Scientist: An arginine sits in a loop beside strands rich in valine and glycine on our target, an elongation factor Tu-type domain-containing protein from Thermococci.

The target sequence is MGILDRLFGRGRNGGDVQIVSRKPAGRFQVVGVTYVLGKQVLGGVVLEGVIYPGYKLKGGGIALVREIHIRNRKVDFVVEHDEAALILEGTLKVKEGEVIEVYQS

The starting nanobody is QVQLQESGGGLVQPGGSLRLSCAASGFTVSDYAMSWVRQAPGEGREWVSTIFRSGGSTYYADSVKGRFTIARDNVKNTLYLLMDSLKSDDTAVYYCARWDDSRFFMAYWGQGTQVTVSS

The two are predicted to dock like this:
């Protein structure tokens, strides 16, 4: 193995959250972005599909859905047309109005 | 107090058009994200469209994109839903709603207006 392979020729091993699925499990329209106790919270509408805790979001970065709330009550999942607050691990660079993709893995 | 009142619903033939109005009082429509949501008999609520604060973008459910237009008139403090190319699947009670200040949920709702698309 040459020194250039050690510096440039290897594939990247990211320490960041990765998305491994090729098809999104859903899409979410962001209506509000805020921070609560150091975690990013996205308010918005599920446009298609389903979102469970542990799913990943892609939109100006990648973050993990830690909790999902409807009207301030923790729920196990949300589906198309639900309004929801998504409490994240990690931070996305997103603004109100943006549509983000949701991945199971 | 915050109040929303929908009007403009009715019976219309497939392919027809309708304009729904949502008169707002107690707040300025352009200061908040506003949505239309519909509910067909025996079904859950379905989000239709959102318009963001003044100068904000508009967004639509795929089922209505290209057929419906959300708009507001700041002079009349009124939200509109312009519906074209109506289909039987559009039959529902239509609600306008204002998102809460945090934009986590739709906090204020009108009483709804019935739209019936029937051949």
């Amino acid at each position: 193995m040459g020194i250039l392979d050690r510096l440039f020729g290897r594939g990247r091993n990211g320490g960041d959250v990765q998305i491994v699925s090729r098809k999104p499990a859903g899409r979410f329209q962001v209506v509000g972005v805020t921070y609560v106790l150091g975690k990013q919270v996205l308010g918005g509408v599920v446009l298609e599909g389903v979102i469970y805790p542990g799913y990943k979001l892609k939109g100006g970065g990648i973050a993990l859905v830690r909790e999902i709330h409807i009207r301030n009550r923790k729920v196990d999942f949300v589906v198309e047309h639900d309004e929801a607050a998504l409490i994240l691990e990690g931070t996305l660079k997103v603004k109100e109005g943006e549509v983000i993709e949701v991945y199971q893995s | 107090q915050v109040q929303l009142q929908e009007s403009g619903g009715g019976l219309v033939q497939p392919g027809g058009s309708l304009r729904l109005s949502c008169a707002a009082s107690g707040f300025t429509v352009s200061d908040y994200a506003m949505s239309w949501v519909r509910q067909a008999p025996g079904e859950g609520r379905e989000w239709v469209s959102t318009i963001f604060r003044s100068g904000g973008s508009t967004y639509y459910a795929d089922s209505v994109k290209g057929r419906f237009t959300i708009a507001r008139d700041n002079v009349k403090n009124t939200l509109y839903l312009l519906m074209d190319s109506l289909k039987s699947d559009d039959t529902a009670v239509y609600y306008c709603a204002r998102w809460d200040d945090s934009r986590f949920f739709m906090a204020y709702w009108g009483q709804g207006t019935q739209v019936t698309v029937s051949s």

Colleague: Every structure and binding effect here is predicted, and none is measured. Numbering is sequential along each chain, with no antibody scheme. Each mutant is compared with the parent sequence, meaning the best binder so far.

Scientist: Quick check on F104I, in the binder's CDR3: gain, loss, or wash?

Colleague: A predicted wash, so the parent sequence stays. An aromatic ring becomes a branched aliphatic chain, but neither version docks reliably enough to reveal contacts.

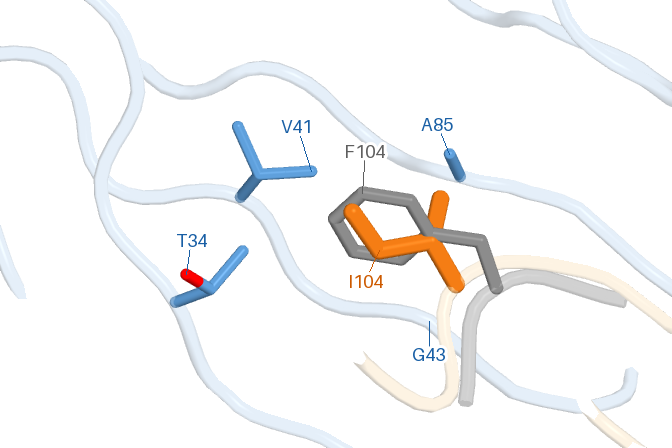
F104I near target T34, V41 and G43, with the old side chain gray, the new one orange and target residues blue. Throughout, dashed lines are the polar contacts of just the one model drawn; the discussion ignores those that don't recur across predictions.

Scientist: Does M106F, also in CDR3, tend to improve or spoil binding?

Colleague: It tends to spoil predicted binding and is dropped. A rigid ring replaces flexible methionine, but with both placements uncertain, contacts cannot explain the loss.

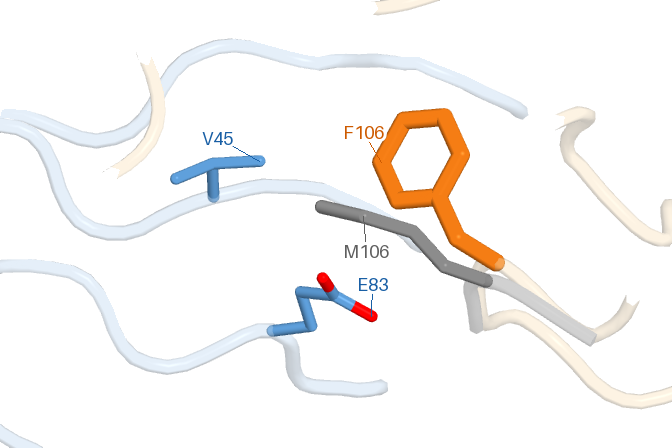
M106F near target V45 and E83.

Scientist: Does R53H/Y59L/F104S, spanning CDR2 and CDR3, undermine the parent sequence?

Colleague: Yes, it undermines predicted binding. It removes a positive charge and the aromatic rings at 59 and 104, but there is no dependable complex to show which matters.

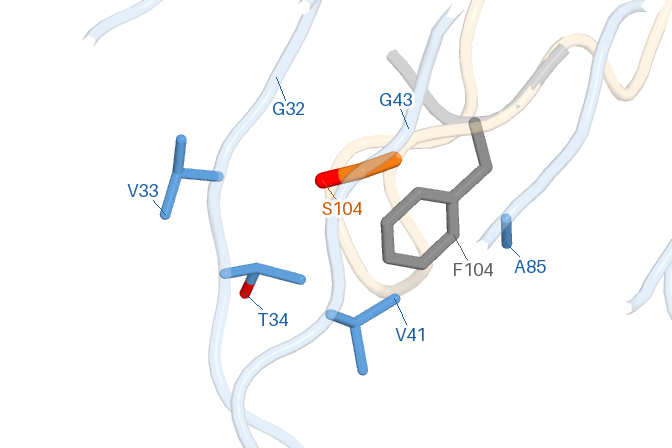
F104S near target G32, T34 and V41.

Scientist: How would Y59H/R103K/F104L, in those same loops, change engagement with the target?

Colleague: It strengthens modelled engagement and becomes the parent sequence. The previously unsettled binder now takes a defined position. In CDR2, H59 lies against the target's Q29 and hydrogen-bonds to it. In CDR3, K103 runs along target V31 and G32 and forms a salt bridge with E96, while L104 rests on target T34 and V41. Leucine plausibly suits that largely nonpolar patch, but the substitutions arrive together, so none earns individual credit.

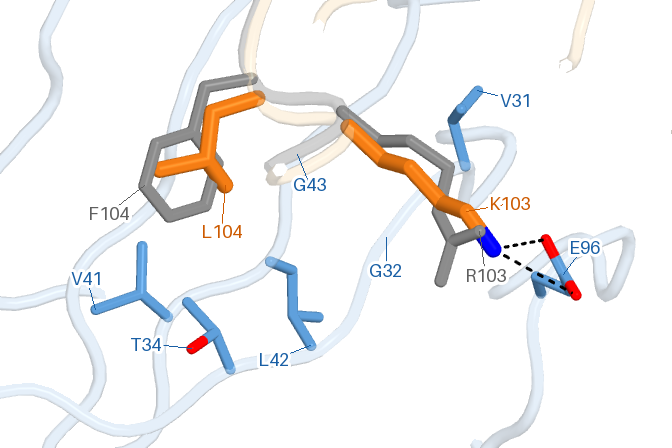
F104L and R103K near target V31, G32, T34, V41 and E96.

Scientist: Relative to this parent sequence, is the CDR3 mutant K103I/L104I/F105W tighter or looser?

Colleague: Far looser, by prediction, and its placement becomes uncertain. Isoleucine cannot keep the salt bridge to target E96. The other substitutions move a branch point beside target T34 and V41 and enlarge the ring that lies against target R71. Any could contribute.

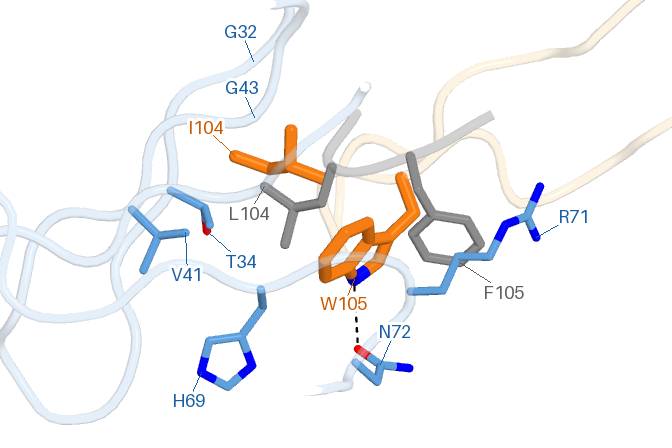
L104I and F105W near target T34, V41 and R71.

Scientist: Does W99Y, in CDR3, reduce binding?

Colleague: Yes, predicted binding falls sharply. The parent's W99 covers target V31, G44 and V45, whereas the mutant finds no reliable fit. Glycine has no side chain, so it probably leaves a shallow floor that tryptophan's broad indole covers better than tyrosine's smaller ring.

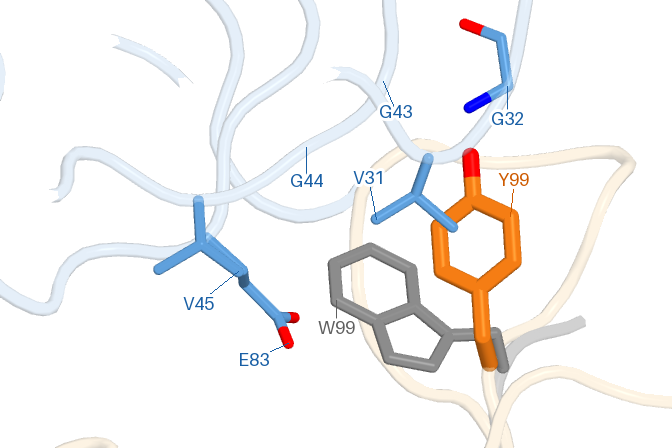
W99Y laid onto the parent's pose, near target V31, G44 and V45.

Scientist: And F105A, further along CDR3: gain, loss, or wash?

Colleague: A large predicted loss, with no settled complex. F105 leans on the target's R71, and aromatic rings pair well with arginine's flat, charged group. Alanine's methyl is probably too small to replace that contact.

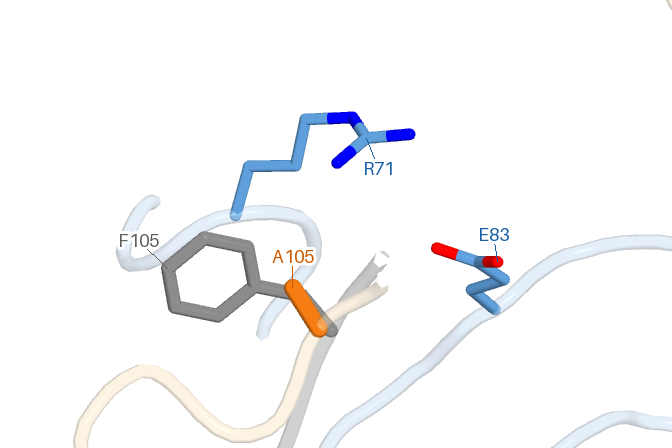
F105A near target R71 and E83.

Scientist: Does F52T/R53H/L104I, across CDR2 and CDR3, tend to help or harm binding?

Colleague: It is expected to harm it badly, and the docking becomes doubtful. The parent's F52 spans target Q29, V31, E96 and G97, and its R53 forms a salt bridge with E96. Threonine offers less surface, histidine is mostly neutral, and isoleucine reshapes the side chain facing target T34 and V41. Their effects cannot be separated.

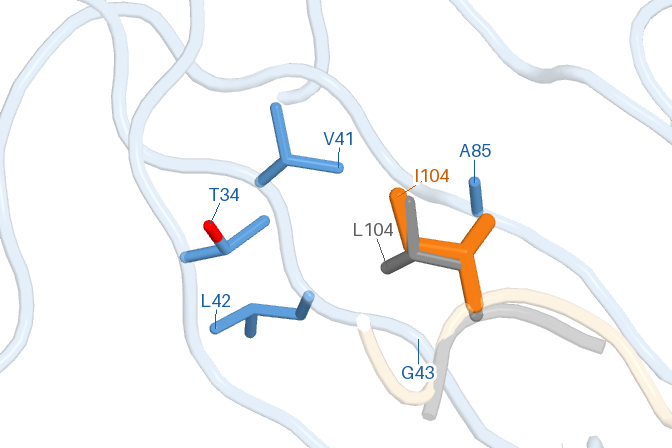
L104I near target T34, V41 and G43.

Scientist: Does F52T/H59Q/W99F undermine what those loops already do well?

Colleague: Yes, severely in the predictions, leaving no clear binding position. Both aromatic side chains meeting target V31 shrink, and the histidine bonded to target Q29 is replaced. Lost nonpolar coverage is a plausible cause.

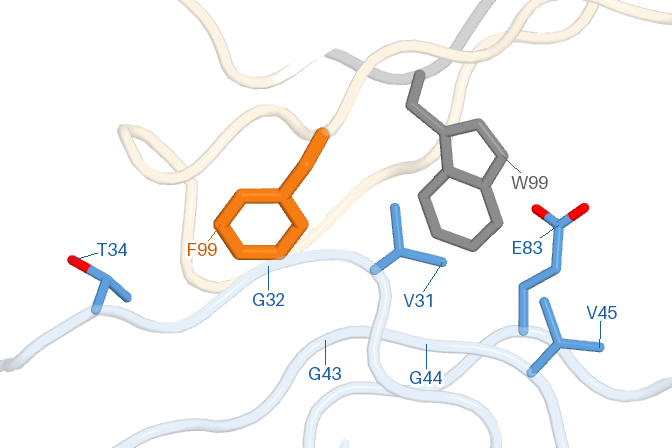
W99F near target V31, G44 and V45.

Scientist: How would F52R alone, in CDR2, change engagement?

Colleague: It greatly weakens computed engagement, and the binder loses its defined placement. Target E96 is nearby, but the parent's ring also covers target Q29, V31 and G97. A flexible, charged chain apparently cannot replace that flat surface.

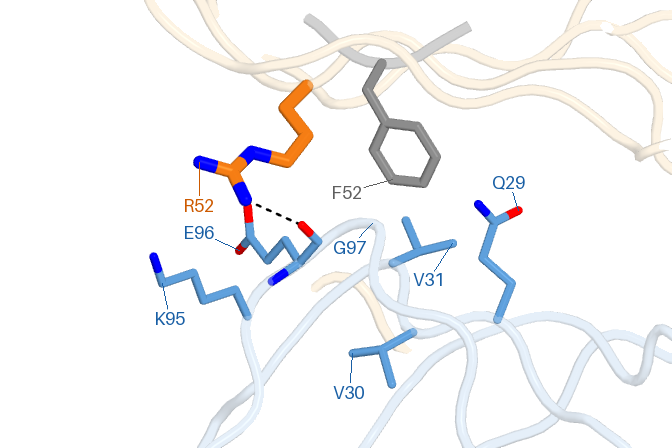
F52R near target Q29, V31, E96 and G97.

Scientist: Is F52S/H59T/M106N, in CDR2 and CDR3, tighter or looser than the parent sequence?

Colleague: Much looser, as modelled, with no trustworthy arrangement. It removes the ring at 52 and shortens the partner of target Q29. The parent's M106 also lies against target E83 and makes a backbone hydrogen bond to it. Asparagine could in principle keep that bond, so the smaller, polar side chains may collectively just cover too little.

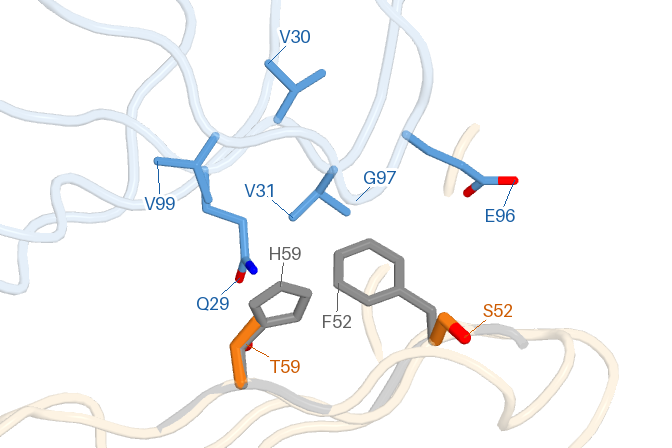
F52S and H59T laid onto the parent's pose, near target Q29, V31 and E96.

Scientist: Does W99F by itself reduce binding?

Colleague: Yes, the predicted drop is large, and the fit becomes uncertain. Phenylalanine lacks tyrosine's hydroxyl yet also fares badly. That suggests the patch around target V31 and G44 needs the size or shape of the indole, beyond mere aromatic character.

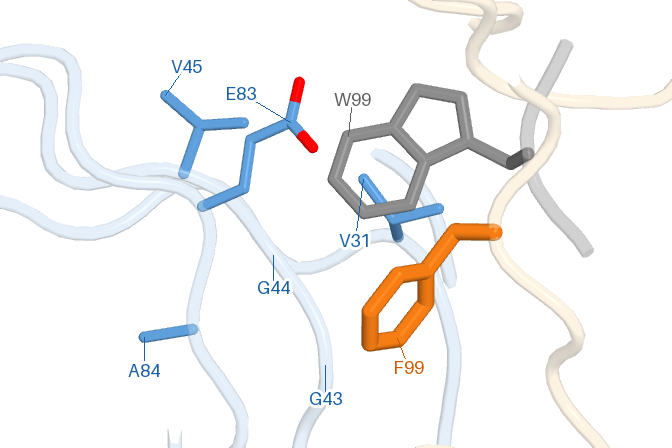
W99F near target V31, G43, G44 and V45.

Scientist: Now M106F on the current parent sequence: gain, loss, or wash?

Colleague: A predicted gain, and it is carried forward. F106 keeps methionine's contact and backbone hydrogen bond with target E83 and adds a backbone hydrogen bond to target R71. The rest of CDR3 adjusts: W99 trades target V45 for G43, L104 gains target G32 and G43, and K103 leaves target V31 and G32. The ring may help reseat the loop. Since the same substitution hurts the starting sequence, its benefit seems to depend on the changes at 59, 103 or 104.

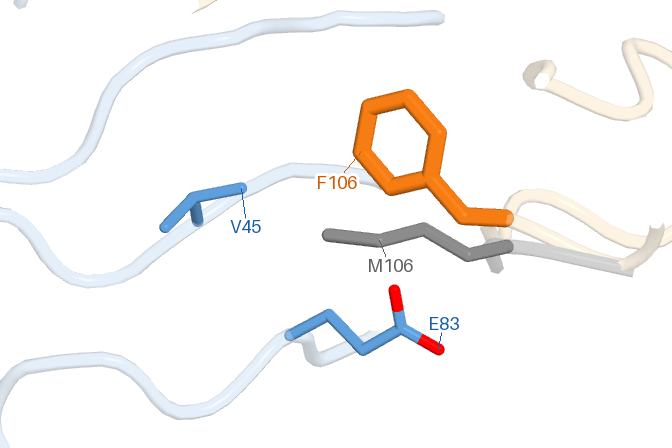
M106F beside target V45 and E83.

Scientist: Does F52W/W99Q/F106R, in CDR2 and CDR3, tend to improve or spoil binding?

Colleague: It spoils predicted binding heavily, and no convincing complex remains. It enlarges the ring over target Q29, V31 and G97, removes the indole from target V31, G32, G43 and G44, and introduces a positive charge near both E83 and R71 of the target. Crowding, lost coverage and repulsion are all possible.

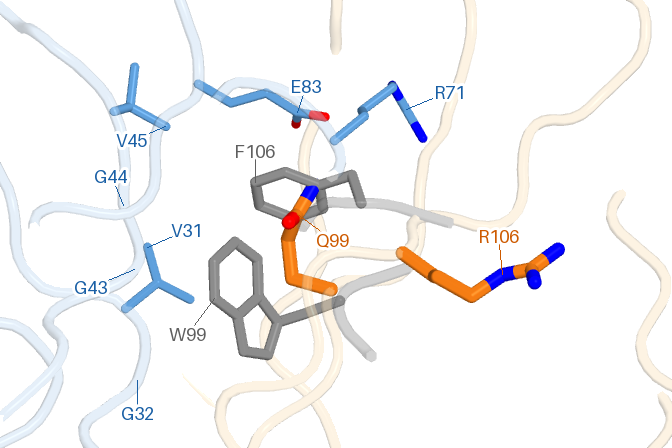
W99Q and F106R laid onto the parent's pose, near target V31, G44, R71 and E83.

Scientist: Does F105S, in CDR3, undermine the parent sequence?

Colleague: Yes, modelled binding is weaker. F105 now rests against target R71 and E83, while serine only grazes E83. An unfavorable approach between binder D62 and target E48 also disappears, but that apparently cannot offset losing the ring.

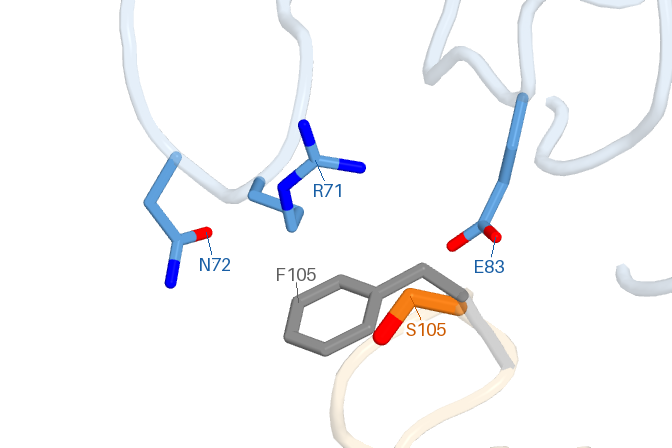
F105S near target R71, N72 and E83.

Scientist: How would A33P, in the binder's CDR1, change engagement?

Colleague: It greatly strengthens predicted engagement and joins the parent sequence. Alanine only brushes target V31, whereas proline sits against it. Proline's ring may fill a small gap and also restrain the loop. The like-charge approach of binder D62 to target E48 disappears here too, though that also happens with F105S, so it is unlikely to be the whole explanation.

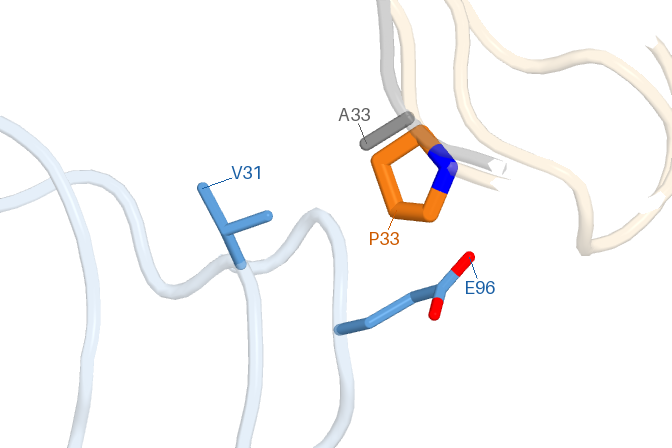
A33P near target V31 and E96.

Scientist: Against that parent sequence, is F105G in CDR3 tighter or looser?

Colleague: Far looser by prediction, without a dependable placement. Glycine removes the side chain that meets target R71 and E83 and may loosen the loop. Together with alanine and serine, it suggests this position needs bulk.

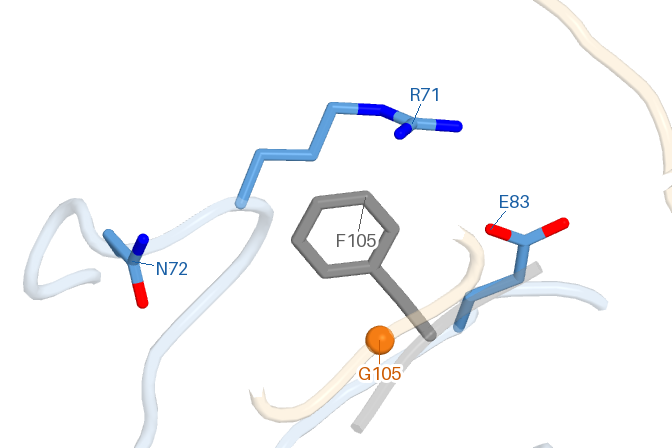
F105G near target R71, N72 and E83.

Scientist: Which sequence ranks best overall?

Colleague: The one carrying A33P/Y59H/R103K/F104L/M106F. It is predicted to bind far better than the start, with a confidently modelled interface.

Its sequence is QVQLQESGGGLVQPGGSLRLSCAASGFTVSDYPMSWVRQAPGEGREWVSTIFRSGGSTHYADSVKGRFTIARDNVKNTLYLLMDSLKSDDTAVYYCARWDDSKLFFAYWGQGTQVTVSS

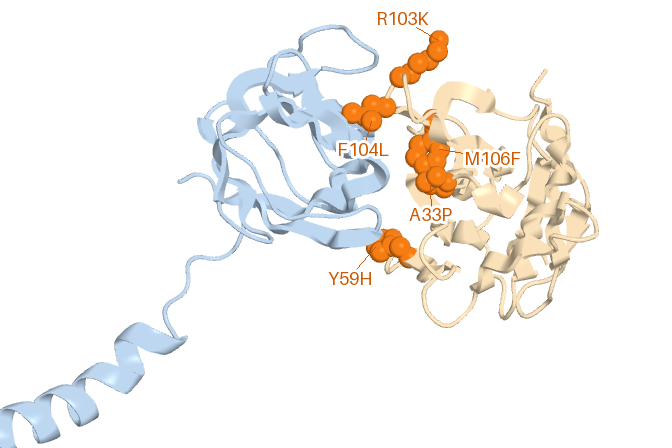
The whole final complex, with the target pale blue, the binder pale orange and side chains that differ from the start as orange spheres.

Scientist: So what does this target want from a binder?

Colleague: The predictions favor nonpolar coverage of its strands. Binder P33, F52, W99 and F106 gather around target V31. Tryptophan at 99 spreads over the neighboring glycines, and leucine at 104 extends the cover to target T34 and V41. Phenylalanines at 105 and 106 suit target R71 and E83, with backbone hydrogen bonds from 106, although that ring helps only in a suitable sequence context.

Around this core, binder R53 forms a salt bridge with target E96, and binder H59 meets target Q29 and L47, though neither position is varied alone. K103 is retained but makes no evident contact in the final complex. In the framework, W47 touches target V45, H81 and E83 and hydrogen-bonds to H81, while binder R45 remains unfavorably near target R71.

The predictions disfavor smaller rings at 99, arginine at 52 and small side chains at 105. They favor keeping those broad aromatic surfaces and closing the space beside target V31 with proline.